# Shaping a nanobody against RteC

The target is the RteC protein from Planctomycetota, possibly a single domain of it: MTEKIHPIVELLQQDQRFHIEAYQFVREALSYAQEILKMPTAGEEGEHHLTGQQLCEAIRQYCVEQYGFMAKTVLNSWGVHSTSDFGEIVYNLIRIKHMKKSDSDRREDFNDVYDFAGAFEPIFELAGKDED

The starting binder is a nanobody (VHH): QVQLQESGGGLVQAGGSLRLSCVASGRTLGLYPRVWFRQAPGKERKFVAAIARRITKYAESVKGRFTISRDNAKNTVHLQMNSLKPEDTAVYYCHSYSAVYQKHYWGKGTQVTVSS

A model of the two together, with the target as the first chain:
């Protein structure tokens, strides 16, 4: 019998930039976008395709929902510092067939969608940032 | 719709302990993180501790003395406060944020007074 290495384990051995939780989180955020946010999909009825920009927005909302003001800190602990990093995660998931790509998808759709400081910190300017 | 209710405050001598609770009621979908803030008279509100999923964070001034925990079955978050100091005297507020509704939820606060 051939070796029984799960694709995600092999991926993490080949690309050590991101913690496994980041991959799981992006997949959760895709489900959140479709099931909770009900984001409109591009293309024909029956296609469940979000643009890279839409997915980045879903990740932002889901991260705030799950982690609140700790959202940026948690993402950083996973090695994620920019929306381009979400793109790298997505394309790794596509490579191992854990996500699907449409012909219109581009890796560059994830570039500079928002800045983490601008996206996460203003929501929580409810108290001084005095303890670090 | 969504309400946060703090309890467990009171008067305690320095070195003592208190356990605060924050119960969420109503629709709690999207109120996953729970955060404790405190505000002393005439001062700005300050972060104390937070819990979200498996992650906790503490203000430096309370690390090692305070512990935040969650009982999901009762939709309750606790703040165990040990080795209390007079400078911990404040109204303690429970907070959460819903990304779906883009709305902040605050409790009414519970007074903690630490006498020397």
């Amino acid at each position: 019998m051939t070796e029984k290495i799960h694709p995600i384990v092999e991926l993490l051995q080949q690309d050590q930039r991101f913690h496994i939780e980041a991959y799981q989180f992006v997949r959760e955020a895709l489900s959140y976008a479709q099931e909770i946010l009900k984001m409109p999909t591009a293309g024909e009825e029956g296609e469940h395709h979000l643009t890279g920009q839409q997915l980045c927005e879903a990740i932002r909302q889901y991260c705030v929902e799950q982690y609140g003001f700790m959202a940026k800190t948690v993402l950083n602990s996973w090695g994620v510092h920019s929306t381009s990093d979400f793109g790298e995660i997505v394309y790794n998931l596509i490579r191992i067939k854990h996500m699907k790509k449409s012909d219109s998808d581009r890796r560059e759709d994830f570039n500079d969608v928002y800045d983490f400081a601008g996206a996460f910190e203003p929501i929580f300017e409810l108290a001084g940032k005095d303890e670090d | 719709q969504v309400q946060l209710q703090e309890s467990g405050g009171g008067l305690v001598q320095a070195g003592g302990s208190l356990r605060l609770s924050c119960v969420a009621s109503g629709r709690t979908l999207g109120l996953y993180p729970r955060v404790w803030f405190r505000q002393a008279p005439g001062k700005e509100r300050k972060f104390v501790a937070a819990i979200a999923r498996r992650i906790t964070k503490y203000a430096e001034s309370v690390k090692g003395r305070f512990t935040i925990s969650r009982d999901n079955a009762k939709n309750t978050v606790h703040l165990q406060m040990n080795s209390l100091k007079p400078e911990d005297t404040a109204v303690y507020y429970c907070h959460s944020y819903s990304a779906v509704y883009q709305k902040h939820y605050w409790g009414k606060g519970t007074q903690v007074t630490v006498s020397s």

The site centres on the target's helical stretch from Gln61 to Tyr67, the loop residues Gly68 and Phe69, and Met70 just beyond. Glu21 and Glu28 lie on another helix, while Ile123 and Phe124 offer a hydrophobic patch near the C-terminus. Residues are numbered sequentially along each chain, without an antibody numbering scheme.

All structures and binding effects here are computed, not measured. Each step makes one substitution in the best design so far and is compared with that design.

## CDR3 and CDR1 at the target's helices

What happens when the binder's His104 changes to Phe? This CDR3 histidine donates or shares a hydrogen bond with the backbone of the target's Ile123 and rests against Phe124. The substitution is predicted to weaken binding, so His104 stays. Phenylalanine touches both target residues but cannot form the hydrogen bond, which may explain the loss. Elsewhere, the binder's Tyr32 gains a hydrogen bond to the target's Glu65, while its Arg53 loses one to Gln66.

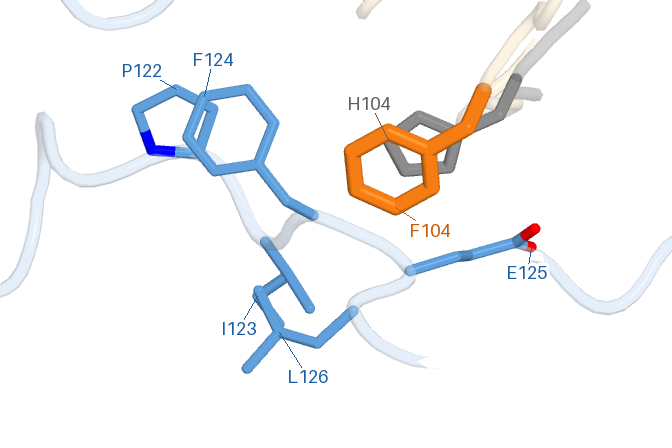
His104 to Phe near the target's Ile123 and Phe124, with the old side chain in gray, the new one in orange and target residues in blue. Each close-up shows one of several predicted models, with close polar atoms joined by dashes; some don't hold up in repeat predictions, and the text doesn't count them.

How does Gly30 to Gln fare in CDR1? The glycine's backbone forms a hydrogen bond with the target's Glu65. Computed binding goes up, and Gln30 is carried forward. The glutamine only grazes Glu65 and the hydrogen bond is gone, so the contacts do not explain the gain.

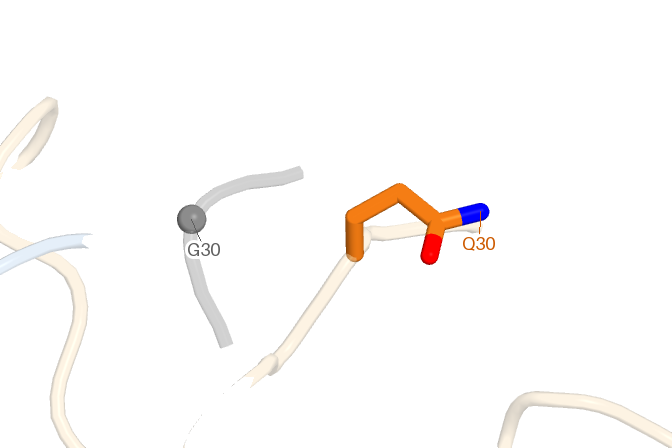
Gly30 to Gln, with the old binder laid onto the new pose and no target residue close enough to be drawn.

What does Tyr32 to Val do in the same binder loop? The tyrosine lies against the target's Gln66. The variant is predicted to bind better, and Val32 is kept. Valine still touches Gln66, suggesting that a compact side chain can supply this contact and may fit more easily than a large ring.

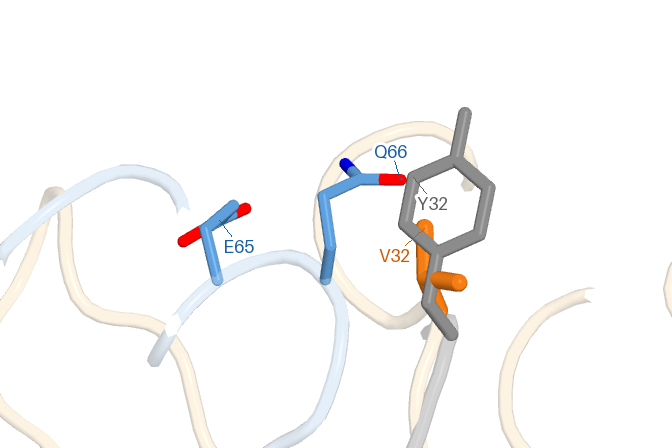
The binder's Tyr32 to Val, beside the target's Glu65 and Gln66.

## Along Glu65 to Gly68

What follows from Ser98 to His in CDR3? The serine makes only a glancing contact with the target's Glu65. Computed binding goes down sharply, and serine stays. Histidine is just as marginal a neighbour of Glu65, so the contacts give no clear cause. Its bulk might disturb the loop.

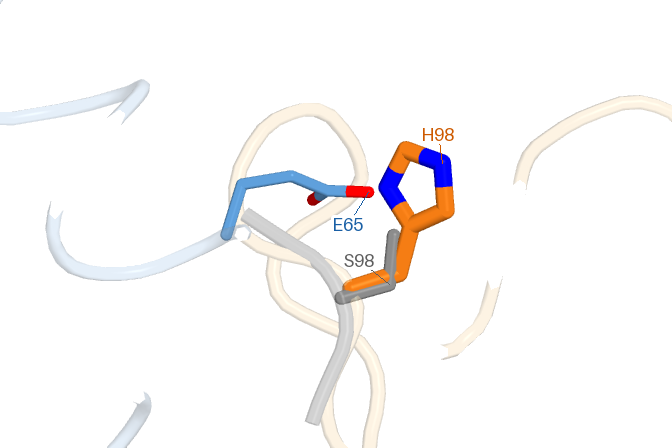
Ser98 to His, beside the target's Glu65.

How does the interface respond to Pro33 to Tyr? This CDR1 proline sits against the target's Tyr67 and Gly68. The change is predicted to be very harmful and is dropped. Tyrosine touches the same residues, but the binder's Ile55 loses contact with the target's Met70. A large ring replacing a compact, rigid proline may shift the neighbouring CDR2.

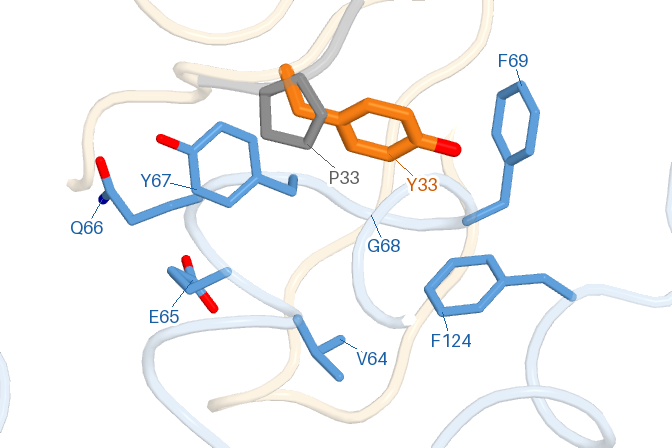
Pro33 to Tyr, with the target's Val64 to Phe69 and Phe124.

## The hydrophobic patches

What is the effect of Ile55 to Gly in CDR2? The isoleucine nestles against the target's Tyr67, Met70 and Val74. Binding is predicted to weaken greatly, so Ile55 remains. Glycine retains only a faint contact with Met70, probably leaving this nonpolar patch uncovered. The binder's Arg53 also trades its hydrogen bond to the target's Gln66 for one between their backbones.

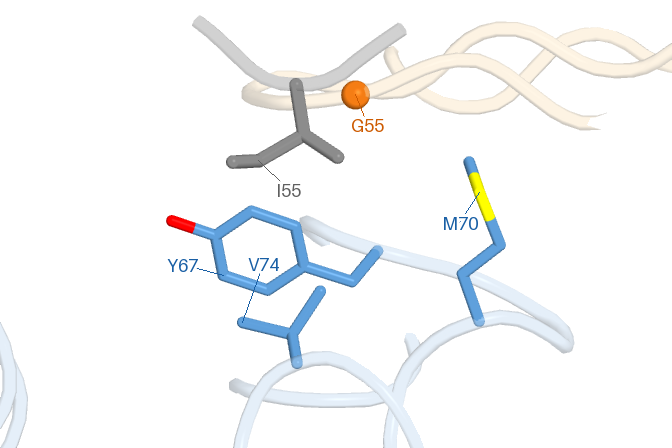
Ile55 to Gly, facing the target's Tyr67, Met70 and Val74.

Where does Tyr97 to Phe lead? This CDR3 tyrosine contacts the target's Val64 and Ile123. The variant is predicted to bind worse and is set aside. Phenylalanine keeps Val64 but loses Ile123. The hydroxyl has no modelled hydrogen bond to the target, so it may help by extending or positioning the ring.

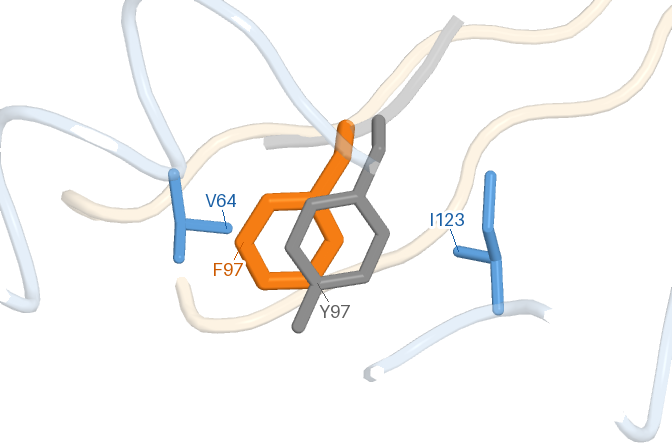
Tyr97 to Phe, with the target's Val64 and Ile123.

What about His104 to Lys? In the current structure, the binder's histidine leans on the target's Ile123. The substitution is predicted to diminish binding, and histidine is retained. Lysine contacts the target's Leu126 instead, while the binder's Ser98 gains a hydrogen bond to Glu65. Considered alongside the phenylalanine result, this suggests that a compact polar ring suits the spot beside Ile123.

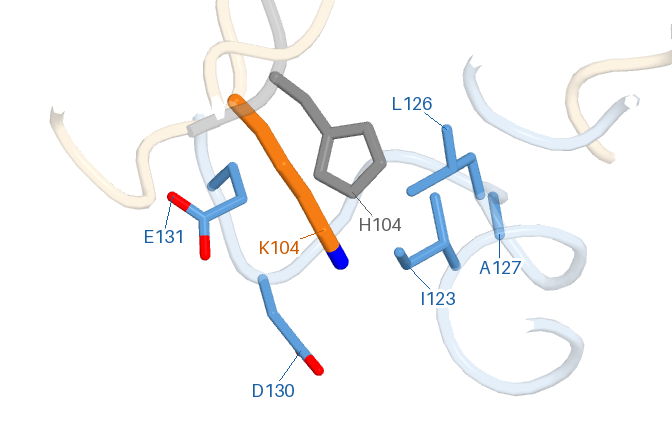
His104 to Lys, near the target's Ile123, Leu126, Asp130 and Glu131.

## Around Glu28 and Glu65

What comes of Arg53 to Asn in CDR2? The arginine forms a salt bridge with the target's Glu28, hydrogen bonds with Tyr62, Gln66 and Tyr67, and lies along the latter two. Computed binding goes down steeply, and Arg53 stays. The variant cannot be placed reliably on the target, so its contacts are unknown. Short, neutral asparagine probably lacks the reach and charge to sustain this network.

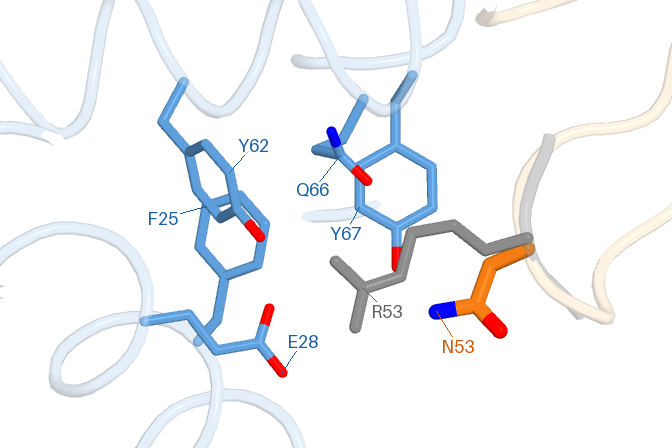
Arg53 to Asn, with the variant laid onto the earlier design's pose near the target's Glu28, Tyr62, Gln66 and Tyr67.

Does Leu29 to Ile make a difference? This CDR1 leucine has no consistent contact with the target. Computed binding is about the same, and the best design so far keeps leucine. Isoleucine forms no lasting contact either, as might be expected for a conservative swap outside the contact surface.

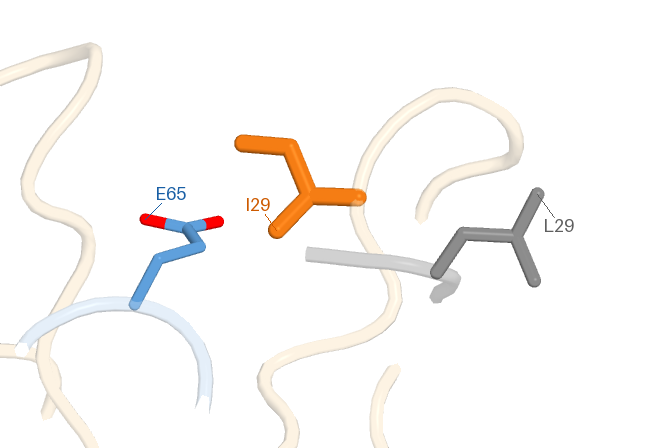
Leu29 to Ile, with the target's Glu65.

How does Val100 to Leu play out in CDR3? The valine's backbone forms a hydrogen bond with the target's Glu65. This step is predicted to boost binding, and Leu100 is carried forward. Leucine preserves that bond and reaches the target's Ile36, while the binder's Ser98 gains a hydrogen bond to Glu65. The longer side chain probably adds hydrophobic contact without upsetting the backbone.

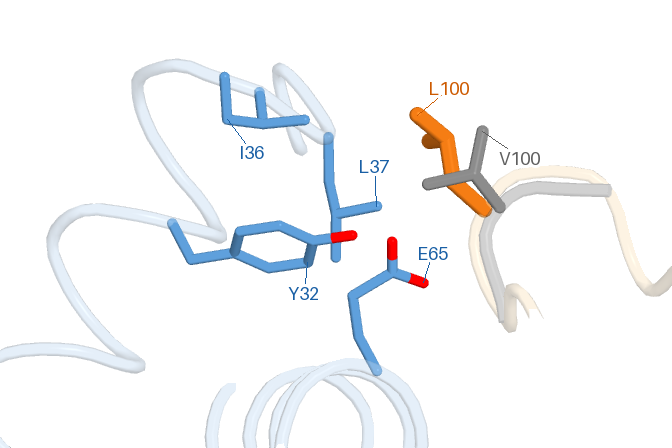
Val100 to Leu, near the target's Tyr32, Ile36, Leu37 and Glu65.

## Around Gln66 and Tyr67

What does Ile55 to Trp bring? The binder's isoleucine covers the target's Tyr67, Met70 and Val74. The variant is predicted to bind far worse and is discarded. No dependable arrangement of the complex emerges, but tryptophan may be too bulky here. Together with the glycine result, this points to a medium-sized hydrophobic side chain.

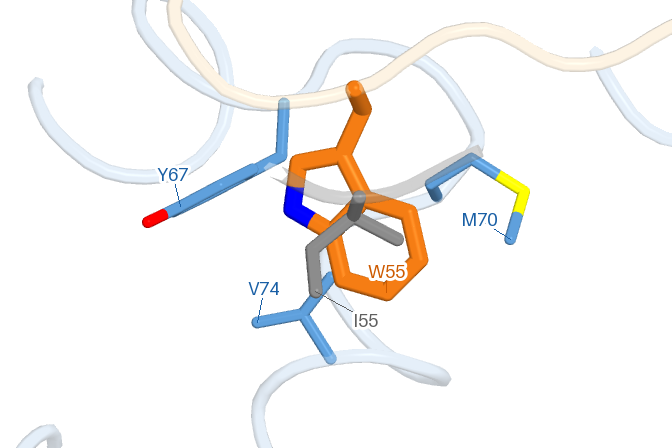
Ile55 to Trp, with the target's Tyr67, Met70 and Val74.

What happens with Ala52 to Ile? This CDR2 alanine sits against the target's Tyr67. The substitution is predicted to weaken binding severely, so alanine stays. The variant's position on the target is uncertain. A plausible reason is that a branched side chain crowds Tyr67, which the binder's Arg53 and Ile55 also contact.

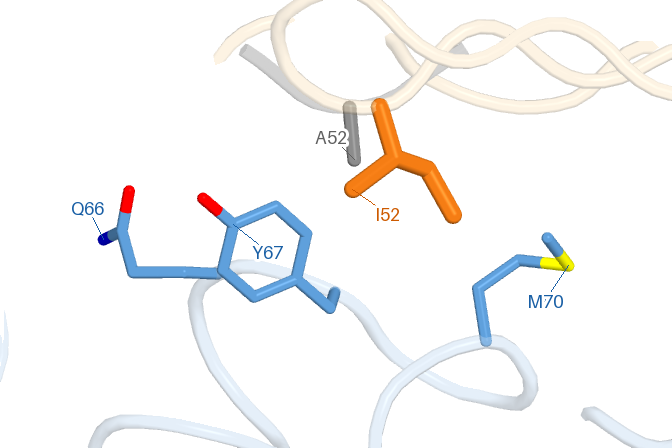
Ala52 to Ile, near the target's Gln66, Tyr67 and Met70.

How does Val32 to Tyr fare now that the binder carries Leu100? The valine touches the target's Gln66. Computed binding goes down, and Val32 is retained. The restored tyrosine also touches Gln66, so the contacts alone do not separate them. The result agrees with the earlier swap and supports a preference for the smaller residue.

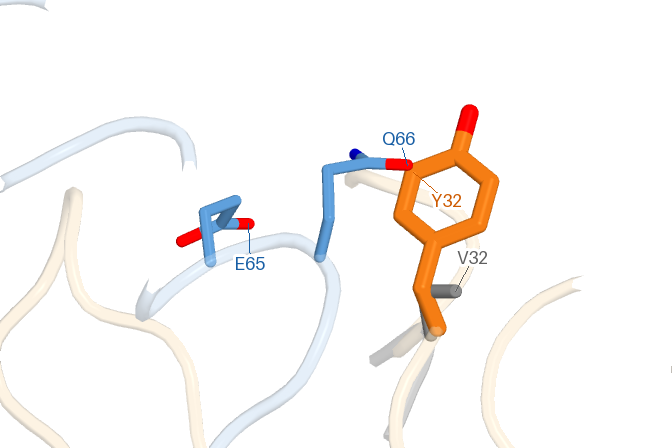
The binder's Val32 to Tyr, beside the target's Glu65 and Gln66.

What is the result of Arg53 to Leu? The binder's arginine pairs with the target's Glu28, and both hydrogen bonds with and rests on Gln66 and Tyr67. The change is predicted to be very harmful and is not kept. Leucine holds only the contact with Tyr67, and contact with the target's Glu65 passes from the binder's Ala99 to its Pro33. As with asparagine, the likely cause is the loss of a long, positively charged hydrogen bond donor.

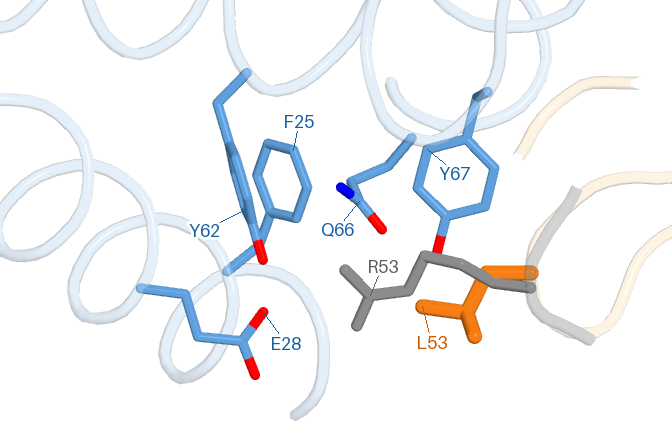
Arg53 to Leu, near the target's Glu28, Tyr62, Gln66 and Tyr67.

## The resulting complex

The best design overall combines Gly30 to Gln, Tyr32 to Val and Val100 to Leu. It is predicted to bind far better than the starting nanobody, and its interface is modelled with confidence.

Its sequence is: QVQLQESGGGLVQAGGSLRLSCVASGRTLQLVPRVWFRQAPGKERKFVAAIARRITKYAESVKGRFTISRDNAKNTVHLQMNSLKPEDTAVYYCHSYSALYQKHYWGKGTQVTVSS

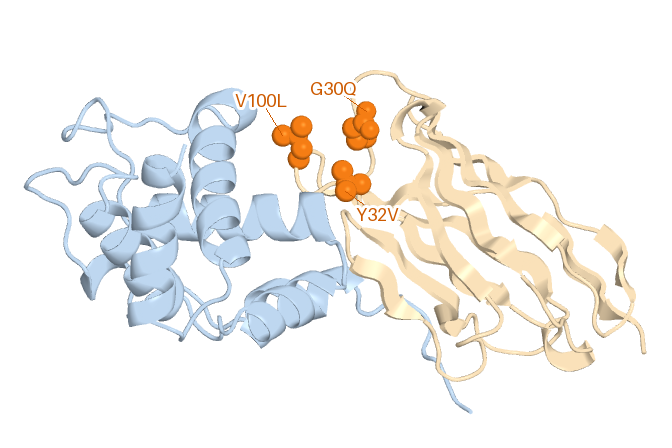
The whole final complex, with the target in pale blue, the binder in pale orange and side chains that differ from the start as orange spheres.

## What this target wants

In CDR2, the predictions favor arginine at position 53 to engage the target's Glu28, Gln66 and Tyr67. Beside it, they favor a small residue at 52 and a medium hydrophobic one at 55, covering the target's Tyr67, Met70 and Val74.

In CDR3, they favor Tyr97 and His104 at the target's Ile123 patch, a small Ser98, and Leu100 reaching the target's Ile36. The backbones of the binder's Ala99 and Leu100 form hydrogen bonds with the target's Glu65. In CDR1, compact Val32 and Pro33 are preferred along the target's Gln66 to Gly68, and Gln30 is favored for reasons that remain unclear.

Other modelled contacts go untested. The binder's Val35, Phe47 and Ala50 surround the target's Phe69, while its Arg54 and Lys46 form salt bridges with Glu21 and Glu131, respectively.

The predictions argue most strongly against adding bulk at binder positions 33, 52, 55 and 98, removing the side chain at 55, or replacing Arg53 with a shorter, neutral residue.